# Side-chain swaps in a minibinder against CutA

The target is the archaeal divalent-cation tolerance protein CutA.

Target sequence: MGVIIVSTYPDAKSISKVAHHMVEKKLAACVNYTKINSVYFWQGKIHDSGEFLALFKTTSKSKQSLKKEIAKTHPYEVPEIAEIKPDDINIPYLKWLQDSTLKGKPKKRHNSSKS

Starting binder sequence: NANLSPGEKEARKKRLVAEGLAQVEDYFRNHGLEPMSDEDIDWFREQAEETVDDAQGTPFVEEDFWAFVEEFIVLLA

Co-folded model of the target and the binder:
Amino acid sequence: MGVIIVSTYPDAKSISKVAHHMVEKKLAACVNYTKINSVYFWQGKIHDSGEFLALFKTTSKSKQSLKKEIAKTHPYEVPEIAEIKPDDINIPYLKWLQDSTLKGKPKKRHNSSKS
Amino acid sequence: NANLSPGEKEARKKRLVAEGLAQVEDYFRNHGLEPMSDEDIDWFREQAEETVDDAQGTPFVEEDFWAFVEEFIVLLA
Repeated sequence: MGVIIVSTYPDAKSISKVAHHMVEKKLAACVNYTKINSVYFWQGKIHDSGEFLALFKTTSKSKQSLKKEIAKTHPYEVPEIAEIKPDDINIPYLKWLQDSTLKGKPKKRHNSSKS
Repeated sequence: NANLSPGEKEARKKRLVAEGLAQVEDYFRNHGLEPMSDEDIDWFREQAEETVDDAQGTPFVEEDFWAFVEEFIVLLA
């Protein structure tokens, strides 16, 4: 029921370019990103760096294509590409995610025959 | 089973698409919704097959497929 892909990027320019690309290609409905501080252990030392956290909002249908495109376009050699599946998402928002990532003919459904 | 043969992958895809369609049709019937048209059914099959194909090679093909079916129901409801 909707999918969030989490990744990190080295600077605003790189994530802004990727975010526009994913929305234009309808692979993500929305990409939120924000500056973060990262702390990690590497080669016997603790490192501090500034990065950008990115949340790619998409659907179960589109997630694999989105993940492949993130990997293809990512500036890091070994990027984090983590999938988060919400247990629940409000229906109007889910419909918006779907509408924003549709690549086929729009479908109109008749409502219930009971009005 | 990420190590399925090409024939086993195709058989799984056909089974999932048929089961998914039945699930959507049961949902519509049980909620008094208009049945899917032939155009709706064709569109479901196209989207369903793409979903399975995109997940091939991962251990999550069936999980991803059933999540798609739930999303598809919401889209048309």

All structures and binding outcomes here are computational predictions, and none has been measured.

## Helix 3 and its neighbor, helix 2

The binder's Leu75, on helix 3, rests against target Gln98 and Leu102. What happens with tyrosine in place of Leu75?

The result is a predicted gain, and this variant becomes the parent, the design on which further swaps are made. Tyr75 keeps both contacts, reaches target Lys105 and hydrogen-bonds to target Asp99. Binder Trp43 and Gln47 also gain hydrogen bonds to the backbone of target Lys103. A large ring with a polar tip probably suits this partly greasy, partly charged patch.

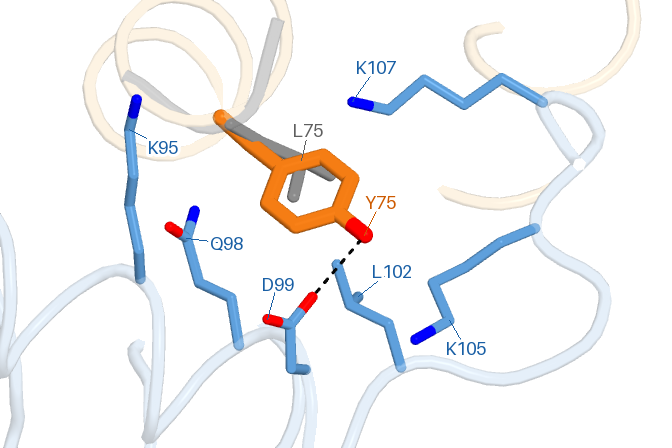
Tyrosine (orange) in place of Leu75 (gray), with target residues in blue, including Gln98, Asp99, Leu102 and Lys105. Each close-up shows one of several predicted models, with close polar atoms joined by dashes; only those that persist from model to model count as bonds in the text.

Binder Phe68, also on helix 3, lies against target Lys61. How does tryptophan in place of Phe68 fare?

It is predicted to be severely damaging, and the parent stays. No reliable bound arrangement emerges, so there are no new contacts to inspect. The larger ring may not fit the available space.

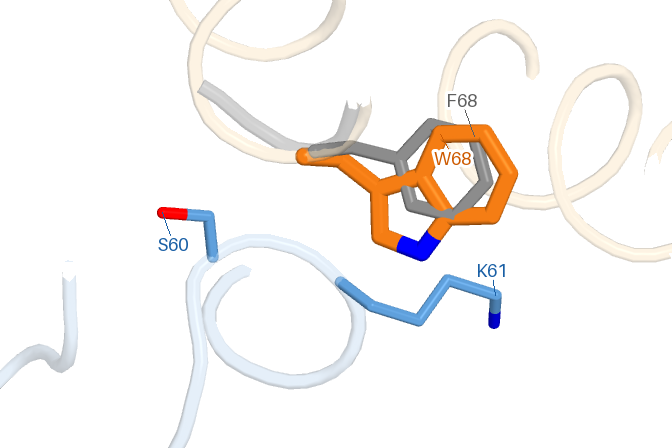
Tryptophan in place of Phe68, laid onto the parent's pose beside target Ser60 and Lys61.

On binder helix 2, Trp43 lies along the target stretch from Leu102 to Pro106, hydrogen-bonding to the backbone of Lys103 and Gly104. Binder Glu70, on helix 3, only grazes target Met1. What follows from leucine in place of Trp43 together with tyrosine in place of Glu70?

The pair brings a large predicted loss and is dropped. The binder can no longer be placed with confidence. Losing tryptophan's broad ring and hydrogen-bond donor is a plausible cause, though neither swap is tested alone.

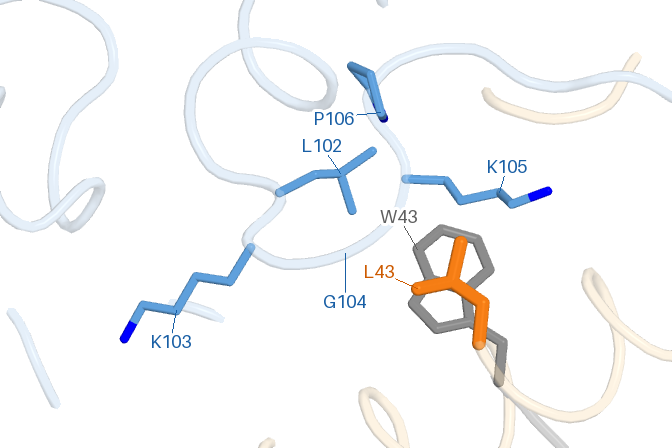
Leucine in place of Trp43, with target residues Leu102 through Pro106.

Binder Asp40, on helix 2, just brushes target Pro106, while binder Ala67, on helix 3, hardly reaches target Ser60. What is the effect of glutamate in place of Asp40 and aspartate in place of Ala67?

The predicted effect is positive, and both swaps are carried forward. Glu40 lies against target Pro106 and Arg109, forming a salt bridge with the arginine, and Asp67 pairs with target Lys85. Binder Glu50 also settles against target Lys61. Better placement of acids near basic residues probably helps, but the credit cannot be divided.

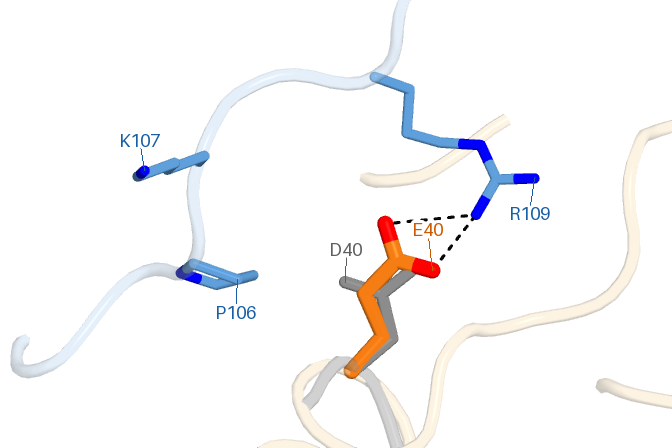
Glutamate in place of Asp40, near target Pro106, Lys107 and Arg109.

## Helix 1 and the target's Arg109

In binder helix 1, Val24 has no lasting target contact, and Phe28 leans on target Arg109. How does a variant with isoleucine in place of Val24 and leucine in place of Phe28 compare?

It is inferior by the score and is set aside. Ile24 still makes no stable contact, Leu28 only skims Arg109, and binder Tyr75 loses its packing against target Asp99. Either swap could be responsible, perhaps by altering how the binder's own helices fit together.

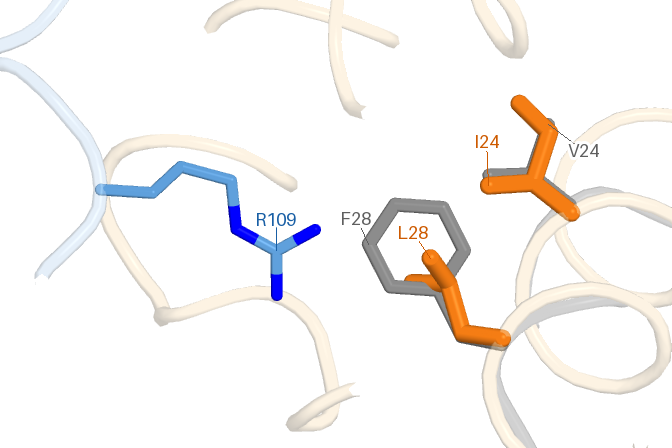
Leucine in place of Phe28 and isoleucine in place of Val24, with target Arg109.

## Facing the target's helices

Binder Asp64, on helix 3, forms a salt bridge with target Lys63 and a hydrogen bond with target Gln64, but sits near the like charge of target Glu83. What does tyrosine in place of Asp64 do?

This swap is computed to be strongly unfavorable and is not kept. Tyr64 touches target Lys63 and Gln64 without either polar bond, and binder Glu50 loses its packing on target Lys61. The site seems to suit a compact polar group better than a bulky ring.

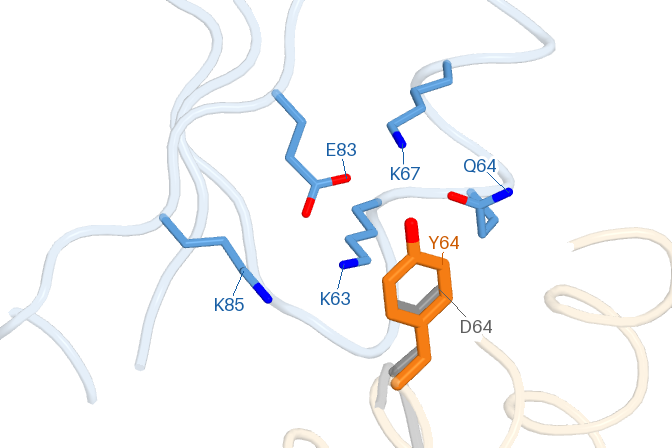
Tyrosine in place of Asp64, near target Lys63, Gln64, Glu83 and Lys85.

Binder Tyr75 spans target Gln98, Asp99, Leu102 and Lys105, with a hydrogen bond to Asp99. What comes of asparagine in place of Tyr75?

A large predicted loss follows, so tyrosine stays. Asn75 hydrogen-bonds to Asp99 and Lys105 but packs only against Gln98, and binder Glu50 again loses its packing on target Lys61. Hydrogen bonds apparently cannot replace the surface that the ring covers.

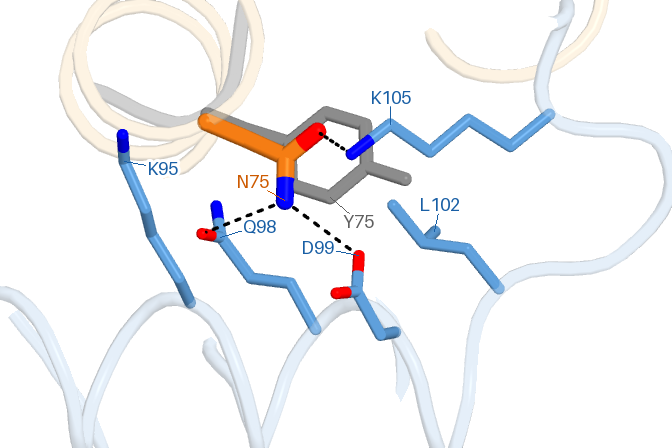
Asparagine in place of Tyr75, among target Gln98, Asp99, Leu102 and Lys105.

Glu50, on binder helix 2, lies alongside target Lys61 and forms a salt bridge with it. How does tyrosine in place of Glu50 turn out?

The variant is far inferior by the score, and the parent stands. Tyr50 still touches Lys61 and hydrogen-bonds to target Ser65, but the salt bridge is gone, as is the contact of binder Val74 with target Lys95. The charge pair is probably worth more than the new hydrogen bond.

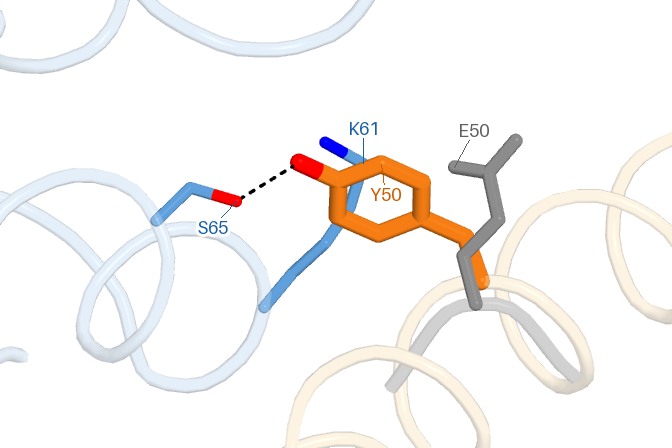
Tyrosine in place of Glu50, beside target Lys61 and Ser65.

Binder Asp64 still pairs with target Lys63 and hydrogen-bonds to target Gln64. What about asparagine in place of Asp64?

It is predicted to be tolerated, with little change, and the parent keeps aspartate. Asn64 rests against Lys63 and hydrogen-bonds to it. Set beside the tyrosine result, this suggests that size and polarity matter more here than charge. Relief of repulsion from target Glu83 may offset the lost salt bridge.

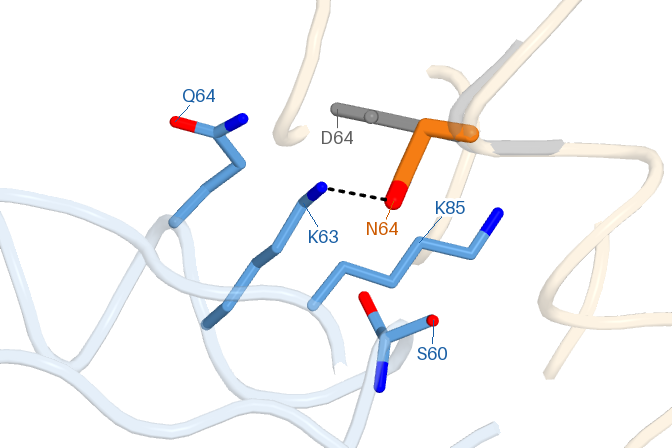
Asparagine in place of Asp64, with target Ser60, Lys63, Gln64 and Lys85.

The ring of binder Tyr75 covers the target patch running from Gln98 to Lys105. What results from serine in place of Tyr75?

The predicted effect is strongly negative, and the swap is discarded. Ser75 makes only a hydrogen bond from its backbone to target Lys105. Serine shares tyrosine's hydroxyl, so the likely deficit is reach and packing surface.

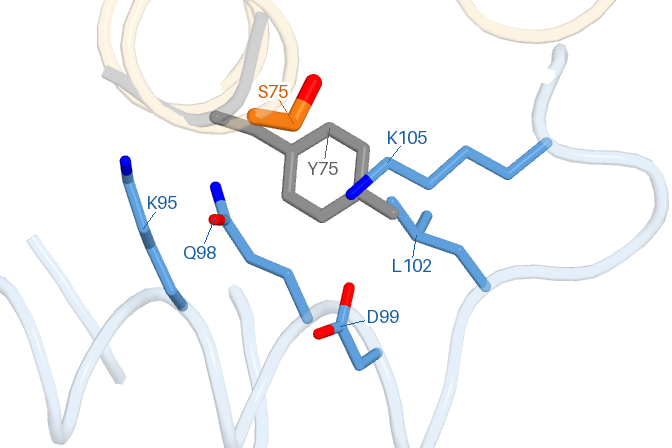
Serine in place of Tyr75, facing target Gln98, Asp99, Leu102 and Lys105.

Binder Gln47, on helix 2, touches target Lys61 and hydrogen-bonds to the backbone of target Lys103. Where does leucine in place of Gln47 leave the design?

The swap is predicted to be advantageous and enters the parent. Leu47 gives up the hydrogen bond but contacts both Lys61 and Leu102 of the target, while binder Tyr75 loses its packing on Leu102. A nonpolar side chain plausibly suits the space between a leucine and the hydrocarbon stem of a lysine.

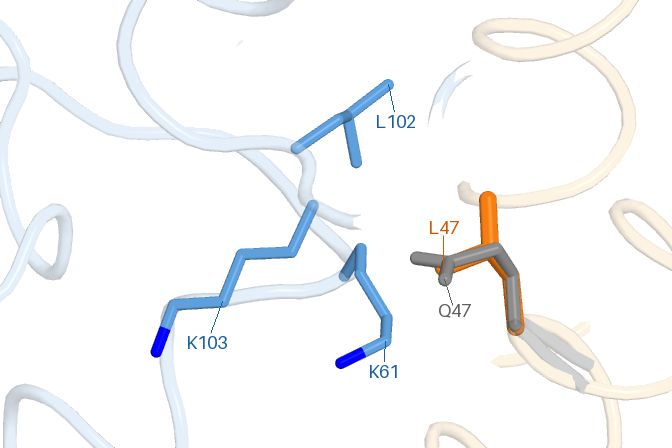
Leucine in place of Gln47, near target Lys61, Leu102 and Lys103.

## Along the helices and the connecting loop

Binder Asp54, on helix 2, touches target Gln64 and hydrogen-bonds to target Ser65. Binder Leu76, on helix 3, meets target Arg109. What happens with leucine in place of Asp54 and alanine in place of Leu76?

The combination is computed to be unfavorable and is left behind. Leu54 keeps the Gln64 contact without the hydrogen bond, and Ala76 scarcely reaches Arg109, although binder Tyr75 regains target Leu102. Reduced polarity at one site or reduced bulk at the other could explain the loss.

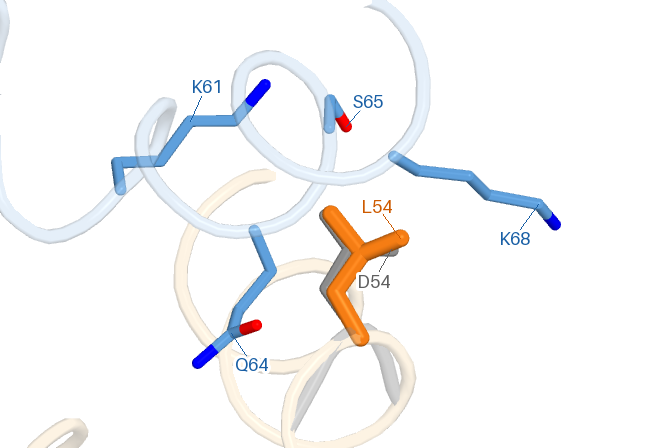
Leucine in place of Asp54, with target Lys61, Gln64, Ser65 and Lys68.

Glu63, on binder helix 3, forms a salt bridge with target Lys85. What is the effect of serine in place of Glu63?

The predicted effect is about neutral, and the parent is retained. Ser63 makes no persistent target contact. The bridge may be dispensable because binder Asp67 also pairs with Lys85.

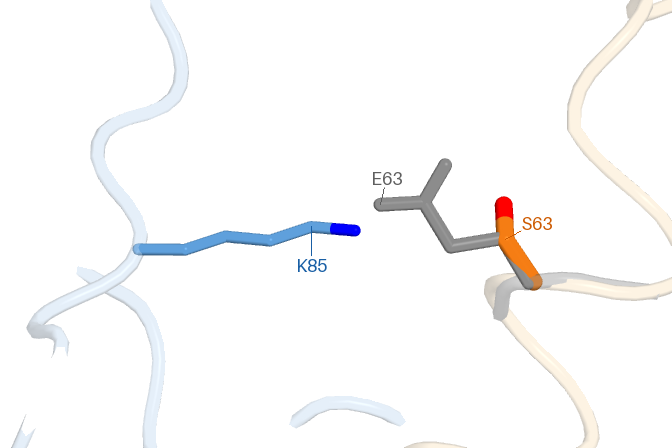
Serine in place of Glu63, with target Lys85.

Binder Phe72, on helix 3, makes only glancing contact with target Gln98. How does methionine in place of Phe72 compare?

It is superior by the score, giving a new parent. Met72 merely brushes target Gln98 and Leu102, while binder Leu47 and Leu76 lose their packing on target Leu102 and Arg109, respectively. These contacts do not explain the gain.

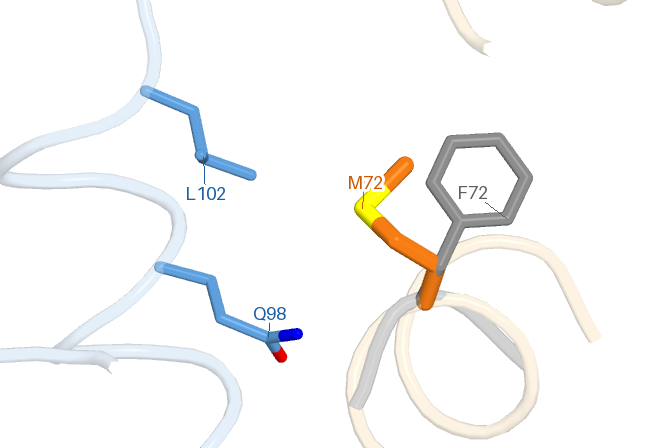
Methionine in place of Phe72, near target Gln98 and Leu102.

Leu33, in the binder loop between helices 1 and 2, grazes target Ser113. What does serine in place of Leu33 bring?

There is no clear predicted gain or loss, so leucine remains. Ser33 is just as lightly engaged, now with target Ser112, which suggests that this side chain adds little to the interface.

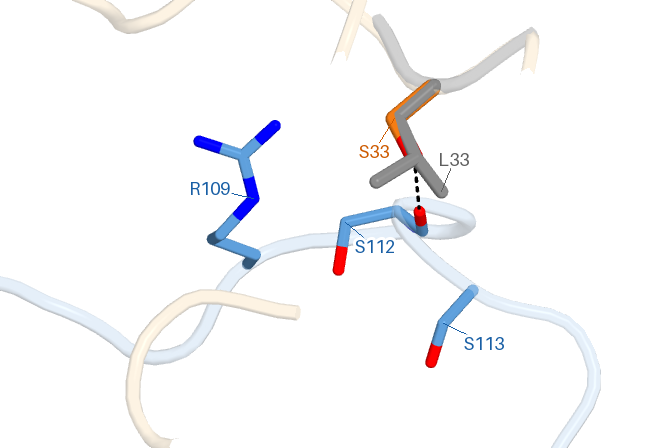
Serine in place of Leu33, with target Arg109, Ser112 and Ser113.

Binder Trp43 lines the target loop from Leu102 to Pro106. Binder Glu71, on helix 3, hydrogen-bonds to target Gly2, Ser60 and Gln98 and touches target Leu94. What follows from lysine in place of Trp43 with threonine in place of Glu71?

Together they are predicted to be highly damaging, and neither is kept. The complex has no trustworthy modelled arrangement. Lysine puts positive charge by a lysine-rich loop, and threonine is probably too short for glutamate's side-chain bonds, but their separate effects are unknown.

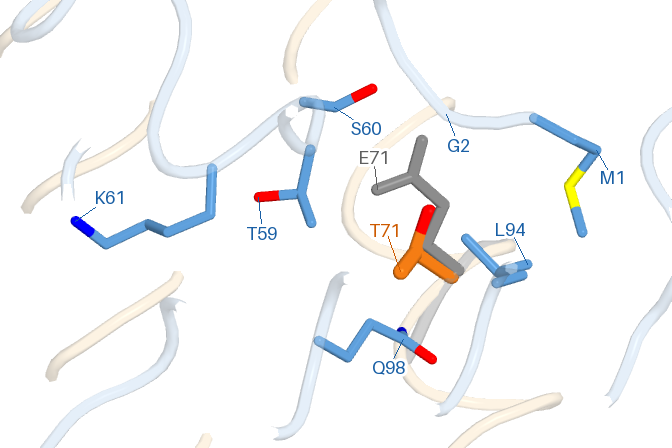
Threonine in place of Glu71, laid onto the parent's pose near target Gly2, Ser60, Leu94 and Gln98.

Back on helix 1, binder Phe28 rests on target Arg109. How does histidine in place of Phe28 fare?

The variant is roughly level by the score, and the parent is unchanged. His28 has no consistent target contact, binder Glu34 loses its backbone hydrogen bond to Arg109, and binder Glu39 no longer packs against target Pro106. These contacts therefore seem minor, hinting that the earlier loss with Ile24 and Leu28 has another cause.

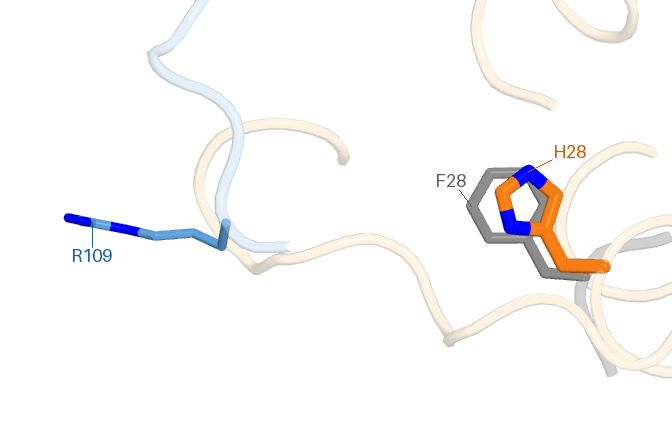
Histidine in place of Phe28, with target Arg109.

## The whole interface

The best design carries Glu40, Leu47, Asp67, Met72 and Tyr75. It shows a large predicted gain over the start, and its interface is modelled with confidence.

Final binder sequence: NANLSPGEKEARKKRLVAEGLAQVEDYFRNHGLEPMSDEEIDWFRELAEETVDDAQGTPFVEEDFWDFVEEMIVYLA

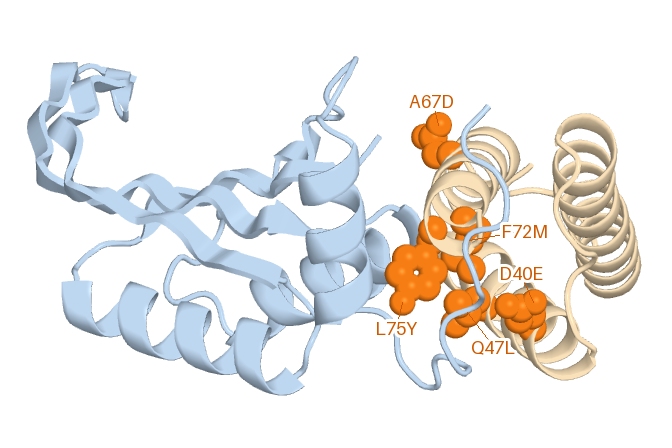
The final complex, with the target pale blue, the binder pale orange and the side chains that differ from the start as orange spheres.

The predictions favor large aromatic side chains against the target stretch from Gln98 to Pro106. Binder position 75 does best with tyrosine and poorly with small polar residues. Binder Trp43 and Glu71 also appear central, although each is changed only alongside another swap.

Around target Lys61, the favored binder residues are glutamate at 50, leucine at 47 and phenylalanine, rather than the larger tryptophan, at 68. Binder position 64 suits compact, polar aspartate or asparagine, and tyrosine is best avoided both there and at 50. Binder Glu40 and Asp67 are favored as a pair, facing target Arg109 and Lys85, and methionine is preferred at binder position 72 for reasons that remain unclear. Binder positions 28, 33 and 63 each tolerate a polar replacement.

Overall, this lysine-rich surface is predicted to want well-placed acids for its charges, with rings and nonpolar side chains sized to the spaces between them.